# Nanobody variants against a bacterial methylated-DNA–protein-cysteine methyltransferase

The target is a bacterial methylated-DNA–protein-cysteine methyltransferase: MNYYTIAPSPLGEMTLQANDEGILGIWFTTQTTRPDDLGQEDANHPVLGLALTQLNEYFSGKRTQFDLPIAAKGTAFQMQVWQALTTIPYGETWSYQELANTIGNPKAVRAVGLANGKNPVSIVVPCHRVIGKNGKLTGYAGGIERKQWLLERESNQGR

The starting nanobody, numbered sequentially along its chain, is: QVQLQESGGGLVQPGGSLRLSCAASGFTFNVFRMSWVRQAPGEGREWVSDIRSLRGKTYYADSVKGRFTIARDNVKNTLYLLMDSLKSDDTAVYYCARDNFAFPGQGGYDYWGQGTQVTVSS

Structure prediction before any mutation:
Amino acid sequence: MNYYTIAPSPLGEMTLQANDEGILGIWFTTQTTRPDDLGQEDANHPVLGLALTQLNEYFSGKRTQFDLPIAAKGTAFQMQVWQALTTIPYGETWSYQELANTIGNPKAVRAVGLANGKNPVSIVVPCHRVIGKNGKLTGYAGGIERKQWLLERESNQGR
Amino acid sequence: QVQLQESGGGLVQPGGSLRLSCAASGFTFNVFRMSWVRQAPGEGREWVSDIRSLRGKTYYADSVKGRFTIARDNVKNTLYLLMDSLKSDDTAVYYCARDNFAFPGQGGYDYWGQGTQVTVSS
């Protein structure tokens, strides 16, 4: 059974989806990876409540790491990439090559970039922390402006 | 400060029983899937059992099905493994692990206890 809730954020409205295993997705309104069938609206679901608490702490600058169960679904390759993303520290960035190296598939840089772009769990699975060669911001499902905002916020906590 | 601490291992004869415990702290225990994973000498880690967070559904590896029972106490934040009809093949270090479920079939274990030794020997 899938549950969802909708909440505001500094980056616009977010849709959060979970099942009893964990977070399935977090999407901004402009994202195309959000499924049409979200399930039952339940703002009191324990996983959704925990996720909202941690996201609010993140946006207020009080949290740099998430402690949430993740149940995102994809191909084995996609999920391998998404799990590796969770190891990128707050305030740091990796290249797509570094991400490919981390999953043990250094030749798969293009495929890694595609999987990064298909991340259904915005912010909590930090695909925004992966940037192109020479620091170029590439595609982000939530939009380049949101990616830039997130990177700047995370960078400024070190100052 | 997620912490997982196993206890209850020991030496037991074939056919015997043990109950393992895992005390959990530093996180919201009841929303996480929890697992037992074991490692025999010279072997890789083998998934043994897991218990789902909110509905308490239990799952077992074929090698232990019918002999082992996983349980959780969400008030005491404790995970259990009741092991009956123990065999020499069950000899291993048993780990309590928090499972984020990001990797179907392998588990996404982001935190591990230090393990407790179970030895089944005559």

Every structure and binding outcome here is a prediction, with no experimental measurement behind it.

## Around the target's Asp20, Glu21 and Pro69

Would a binder with aspartate in place of Arg52 and isoleucine in place of Phe101 be a stronger or weaker candidate? Far weaker, the prediction says. In the starting design, Arg52 in CDR2 forms a salt bridge with the target's Glu21, and Phe101 in CDR3 rests against the same residue. The variant cannot be placed reliably on the target, so neither mutation can be singled out. The start remains the parent sequence.

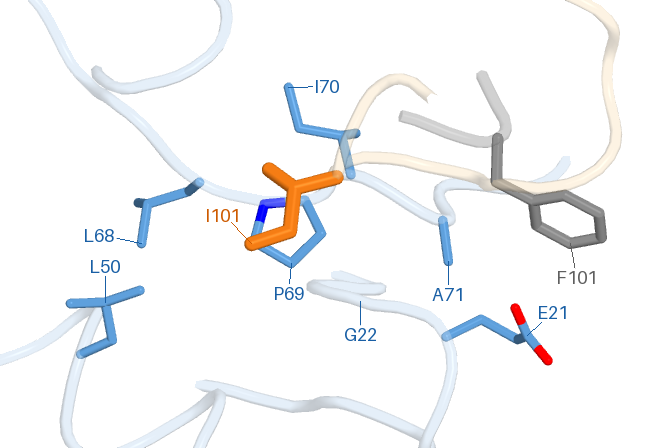
Isoleucine (orange) in place of Phe101 (gray), laid onto the parent's pose, with target residues including Glu21, Pro69 and Ile70 in blue. In every panel, a dashed line is a polar contact in that particular model; a bond that most other predictions lack is treated as absent in the text.

Is a colleague justified in suspecting that aspartate in place of Arg52, with glycine in place of Phe103, binds more poorly? No, predicted binding is comparable, and the parent stays. Asp52 puts a negative charge beside the target's Glu21, and Gly103 gives up contact with its Met79 and Gln83. However, the binder's Phe101 now reaches the target's Met79 and Trp82, which may compensate.

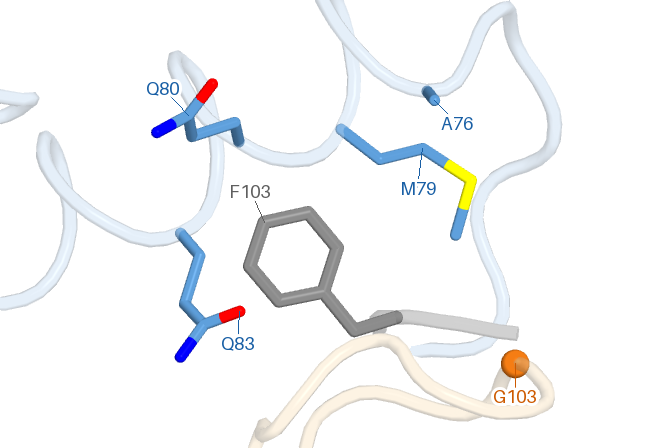
Glycine in place of Phe103, near the target's Met79, Gln80 and Gln83.

Is binding impaired by tyrosine in place of Val31 and leucine in place of Ala102? Yes, it is predicted to suffer badly. Val31 in CDR1 nestles against the target's Pro46, Val47 and Pro69, while Ala102 in CDR3 only grazes its Ile70. Both replacements are larger and may crowd the interface, though there is no dependable pose to check.

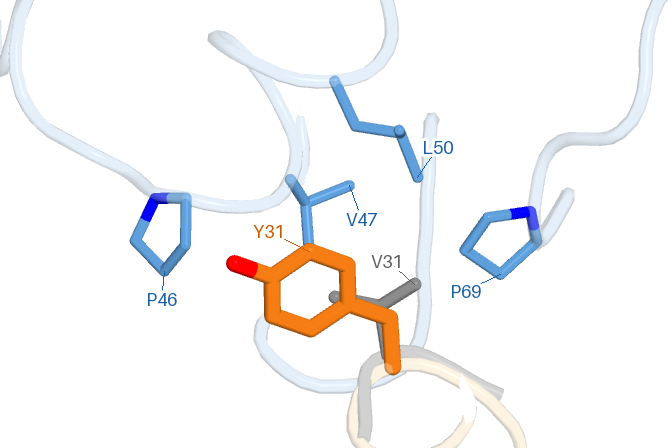
Tyrosine in place of Val31, with the target's Pro46, Val47, Leu50 and Pro69.

If we put glycine in place of Ser53 and proline in place of Asn100, should the binder improve? Yes, improvement is expected, and both mutations enter the parent sequence. Gly53 loses serine's hydrogen bond to the backbone of the target's Asp20. Pro100 keeps a backbone hydrogen bond with the target's Ile70, and the binder's Phe101 gains contact with the target's Thr86. Proline may steady CDR3, or glycine may ease a turn in CDR2, but their effects cannot be separated.

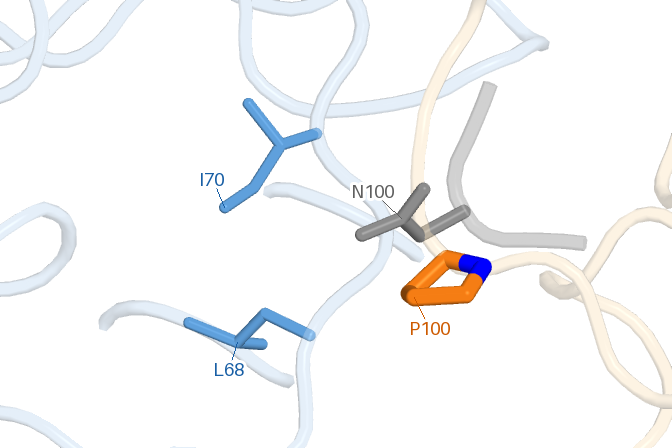
Proline in place of Asn100, beside the target's Leu68 and Ile70.

Do glutamine in place of Phe32 and lysine in place of Arg52 strengthen or weaken the complex? They greatly weaken the modelled complex. Phe32 in CDR1 lies across the target's Asp67, Leu68 and Pro69, whereas glutamine hydrogen-bonds to the Asp67 backbone and packs only against Pro69. Lys52 hardly reaches the target's Glu21, and the binder's Val31 slips off the target's Pro46. New hydrogen bonds from the binder's Arg33 to the target backbone apparently cannot repay these losses.

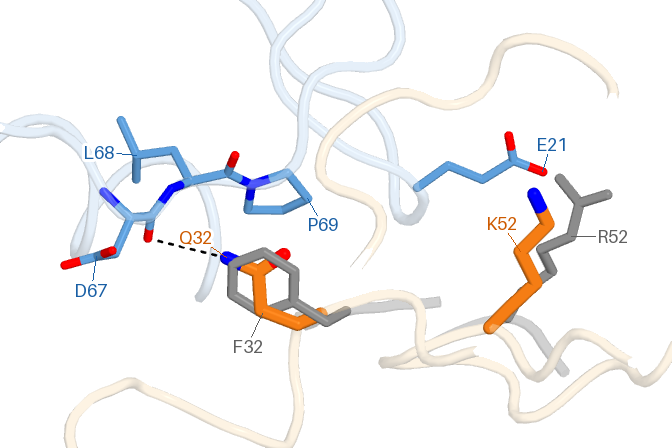
Glutamine in place of Phe32 and lysine in place of Arg52, with the target's Glu21, Asp67, Leu68 and Pro69.

## Around the target's Pro46 and Tyr3

Would valine in place of Leu54 and proline in place of Phe101 make a stronger or weaker candidate? Stronger, by prediction, and this becomes the parent sequence. Val54 in CDR2 keeps leucine's contacts with the target's Asp20 and Pro46 and adds His45, while the binder's Arg55 gains a hydrogen bond to the target's Tyr3.

CDR3 changes its grip too. Pro101 only skims the target, where phenylalanine leaned on Ile70, Gln83 and Thr86, and the binder's Pro100 and Ala102 lose their backbone hydrogen bonds to that Ile70. Meanwhile, the binder's Phe103 settles onto the target's Ile70 and Ala72. Either loop could account for the gain.

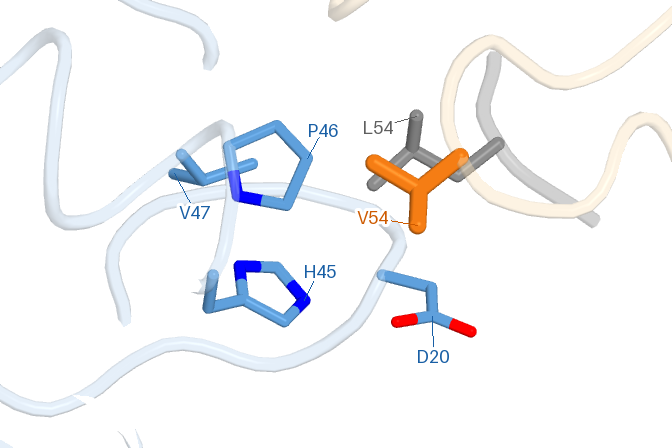
Valine in place of Leu54, among the target's Asp20, His45, Pro46 and Val47.

Is it true that tyrosine in place of Val31, with glutamine in place of Ala102, binds more poorly than the parent? Yes, predicted binding is far poorer, and no trustworthy pose emerges. Ala102 only brushes the target's Ile70 and Gln83, while Val31 sits on its nonpolar patch of Pro46, Val47 and Pro69. Tyrosine's bulk is again a suspect.

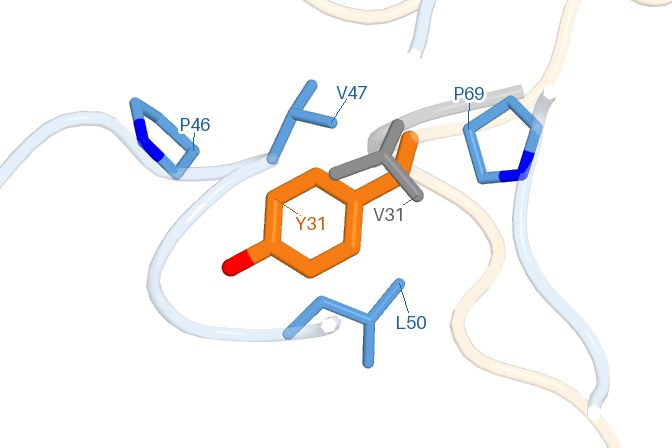
Tyrosine in place of Val31, near the target's Pro46, Val47 and Pro69.

Is binding impaired by tryptophan in place of Arg55? Yes, computed binding declines. This CDR2 arginine forms a salt bridge with the target's Asp20 and a hydrogen bond with its Tyr3. Tryptophan still touches Asp20 and hydrogen-bonds to it, but loses the charge pairing and the Tyr3 link. A flexible, positive side chain seems better suited to this acidic spot.

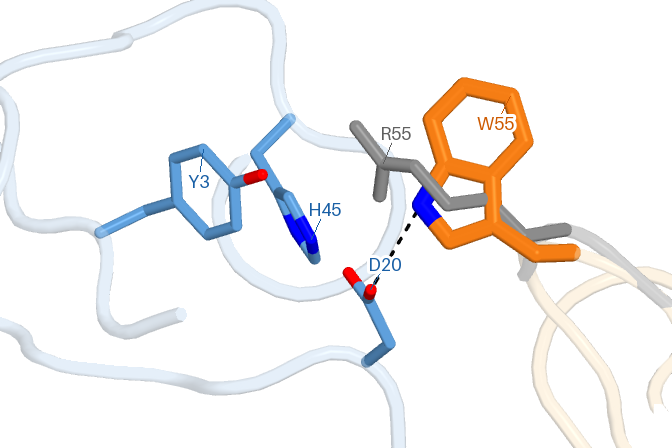
Tryptophan in place of Arg55, with the target's Tyr3, Asp20 and His45.

Should we expect improvement from asparagine in place of Val54? No, expect a decline. Asparagine stays against the target's Asp20 and Pro46 but loses His45. Valine's branched hydrocarbon probably fits against the histidine and proline rings better than a polar amide does.

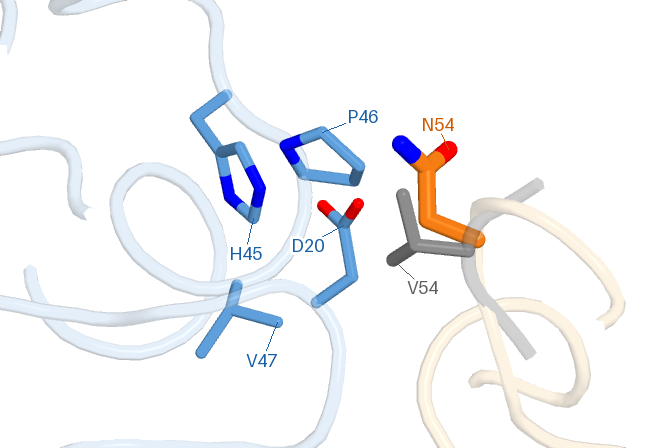
Asparagine in place of Val54, beside the target's Asp20, His45 and Pro46.

## The target's helices at Leu50 and Gln83

Does phenylalanine in place of Thr28 strengthen or weaken the complex? Neither, in the prediction, so threonine stays. Both side chains at this CDR1 position lean on the target's Leu50, and the larger ring finds no additional partner.

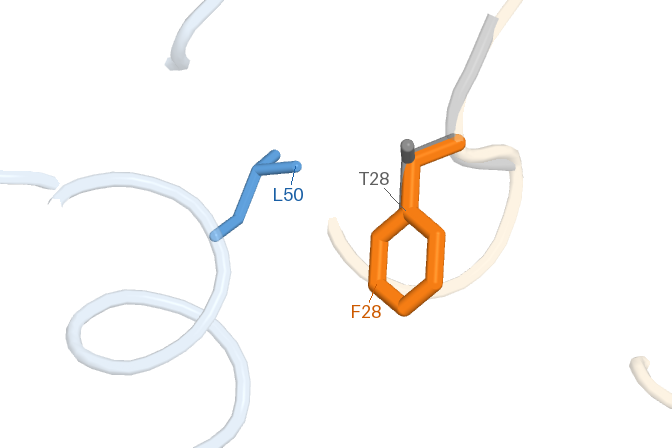
Phenylalanine in place of Thr28, next to the target's Leu50.

Would serine in place of Pro104 give a stronger or weaker candidate? The two are predicted to be about equivalent, and proline is retained. Pro104 in CDR3 rests on the target's Ala71 and Lys73, whereas serine just grazes its Gln83. The binder's Phe103 also loses a hydrogen bond to Gln83, and its Gln106 leaves the target's Met79 and Gln83. The contacts do not explain why this costs so little.

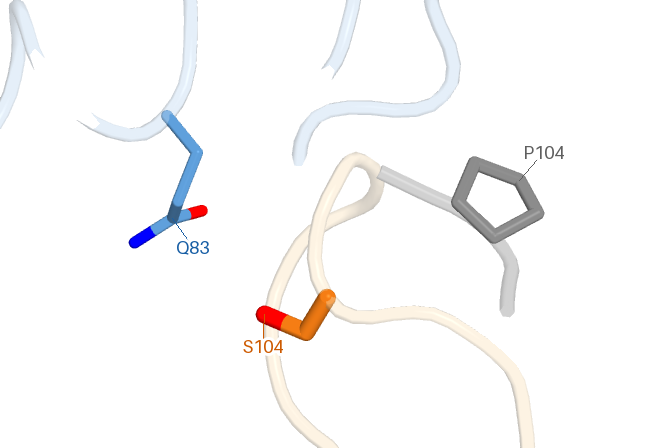
Serine in place of Pro104 near the target's Gln83, with the parent laid onto the new pose.

Would a colleague be justified in expecting poorer binding from methionine in place of Thr28 and tyrosine in place of Val31? Yes, the predicted loss is large, with no reliable pose. Thr28 normally meets the target's Leu50, beside the patch that Val31 covers. Since position 28 tolerates phenylalanine and every Tyr31 variant fares badly, tyrosine is the likelier cause, although it is never tested alone.

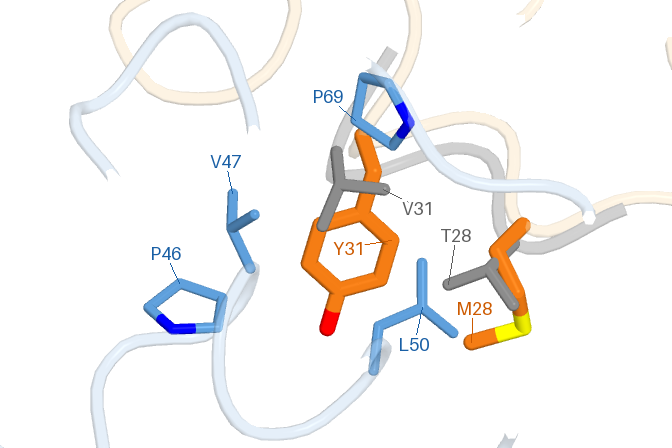
Methionine in place of Thr28 and tyrosine in place of Val31, with the target's Pro46, Val47, Leu50 and Pro69.

## Where CDR1 and CDR2 meet the target

Is binding impaired by glycine in place of both Val31 and Arg52? Yes, severely, according to the prediction. Gly31 makes only glancing contact with the target's Val47 and Pro69, and Gly52 has no lasting partner. The binder's Arg33 takes over the salt bridge to the target's Glu21, so lost packing or looser loops seem likelier explanations than lost charge pairing.

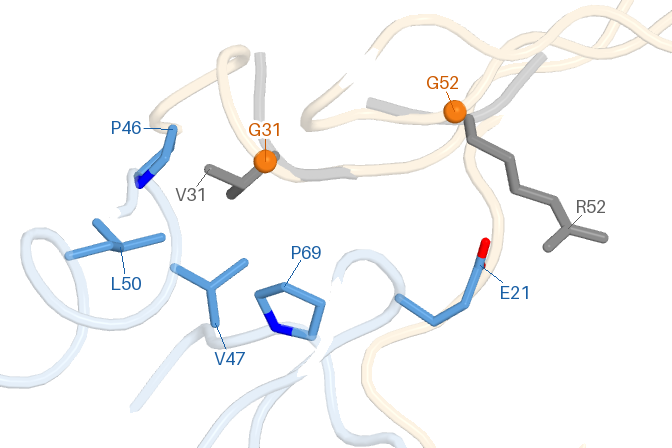
Glycine in place of Val31 and Arg52, with the target's Glu21, Pro46, Val47 and Pro69.

If we put isoleucine in place of Arg52, should the binder improve? Yes, it is expected to, and the mutation joins the parent sequence. Isoleucine gives up the salt bridge but lies against the target's Asp20 and Glu21, while the binder's Arg33 again pairs with Glu21. The labor appears to be divided, with one residue supplying packing and the other charge.

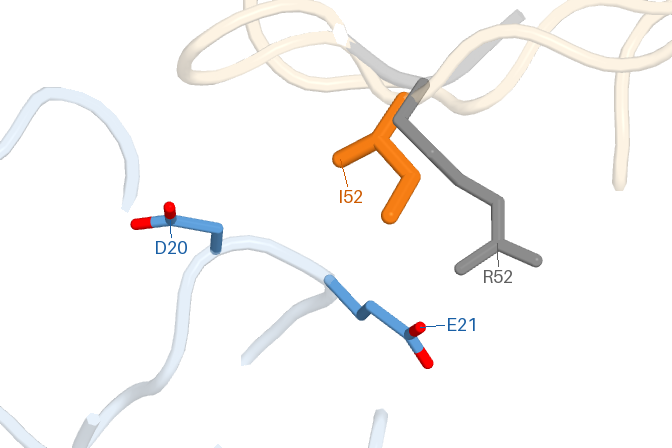
Isoleucine in place of Arg52, beside the target's Asp20 and Glu21.

Does asparagine in place of both Phe32 and Val54 strengthen or weaken the complex? It sharply weakens the modelled complex. Asn32 lets go of the target's Asp67, Leu68 and Pro69, and Asn54 holds only its Pro46. The binder also loses the Arg33 salt bridge and the contact between Ile52 and the target's Asp20. Asn54 is unfavorable alone in an earlier step, and removing the aromatic ring probably deepens the loss.

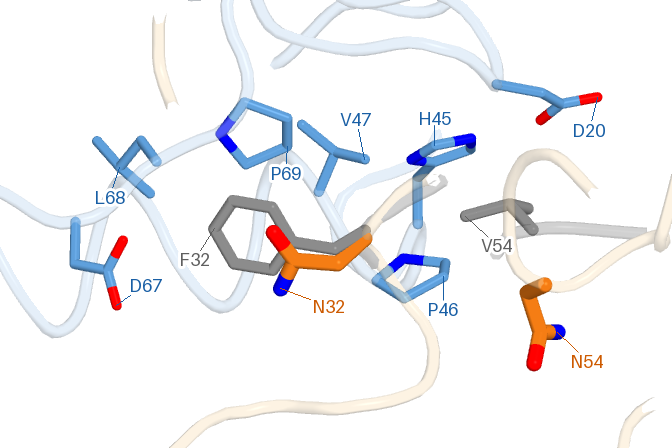
Asparagine in place of Phe32 and Val54, with target residues including Asp20, His45, Pro46, Asp67 and Pro69.

## What this target wants from a binder

The best design carries Ile52, Gly53, Val54, Pro100 and Pro101, and is predicted to bind far better than the start: QVQLQESGGGLVQPGGSLRLSCAASGFTFNVFRMSWVRQAPGEGREWVSDIIGVRGKTYYADSVKGRFTIARDNVKNTLYLLMDSLKSDDTAVYYCARDPPAFPGQGGYDYWGQGTQVTVSS

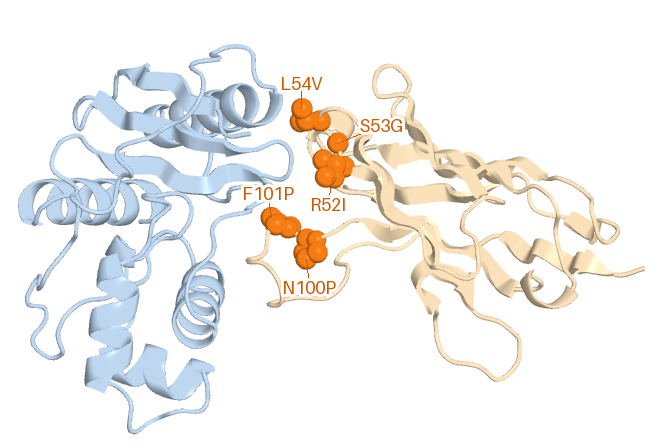
The final complex, with the target pale blue, the binder pale orange and side chains that differ from the start as orange spheres.

In CDR1, the predictions favor a compact nonpolar residue at 31 against the target's Pro46, Val47 and Pro69, and an aromatic ring at 32 across its Asp67 to Pro69, though both lessons come from paired mutations. In CDR2, they favor branched nonpolar side chains at 52 and 54. Arginines meet the acidic residues: the binder's Arg33, Arg55 and Arg98 pair with the target's Glu21, Asp20 and Asp67, respectively.

In CDR3, the prolines at 100 and 101 each arrive alongside another mutation, so their own value is uncertain. The binder's Phe103 ends up among the target's Ile70, Ala72, Met79, Trp82, Gln83 and Val125, although an early variant that still has Phe101 manages without it. Binder positions 28 and 104 tolerate the replacements tried.

The predictions disfavor asparagine at 54, tryptophan at 55, and variants carrying tyrosine or glycine at 31 or a polar amide at 32.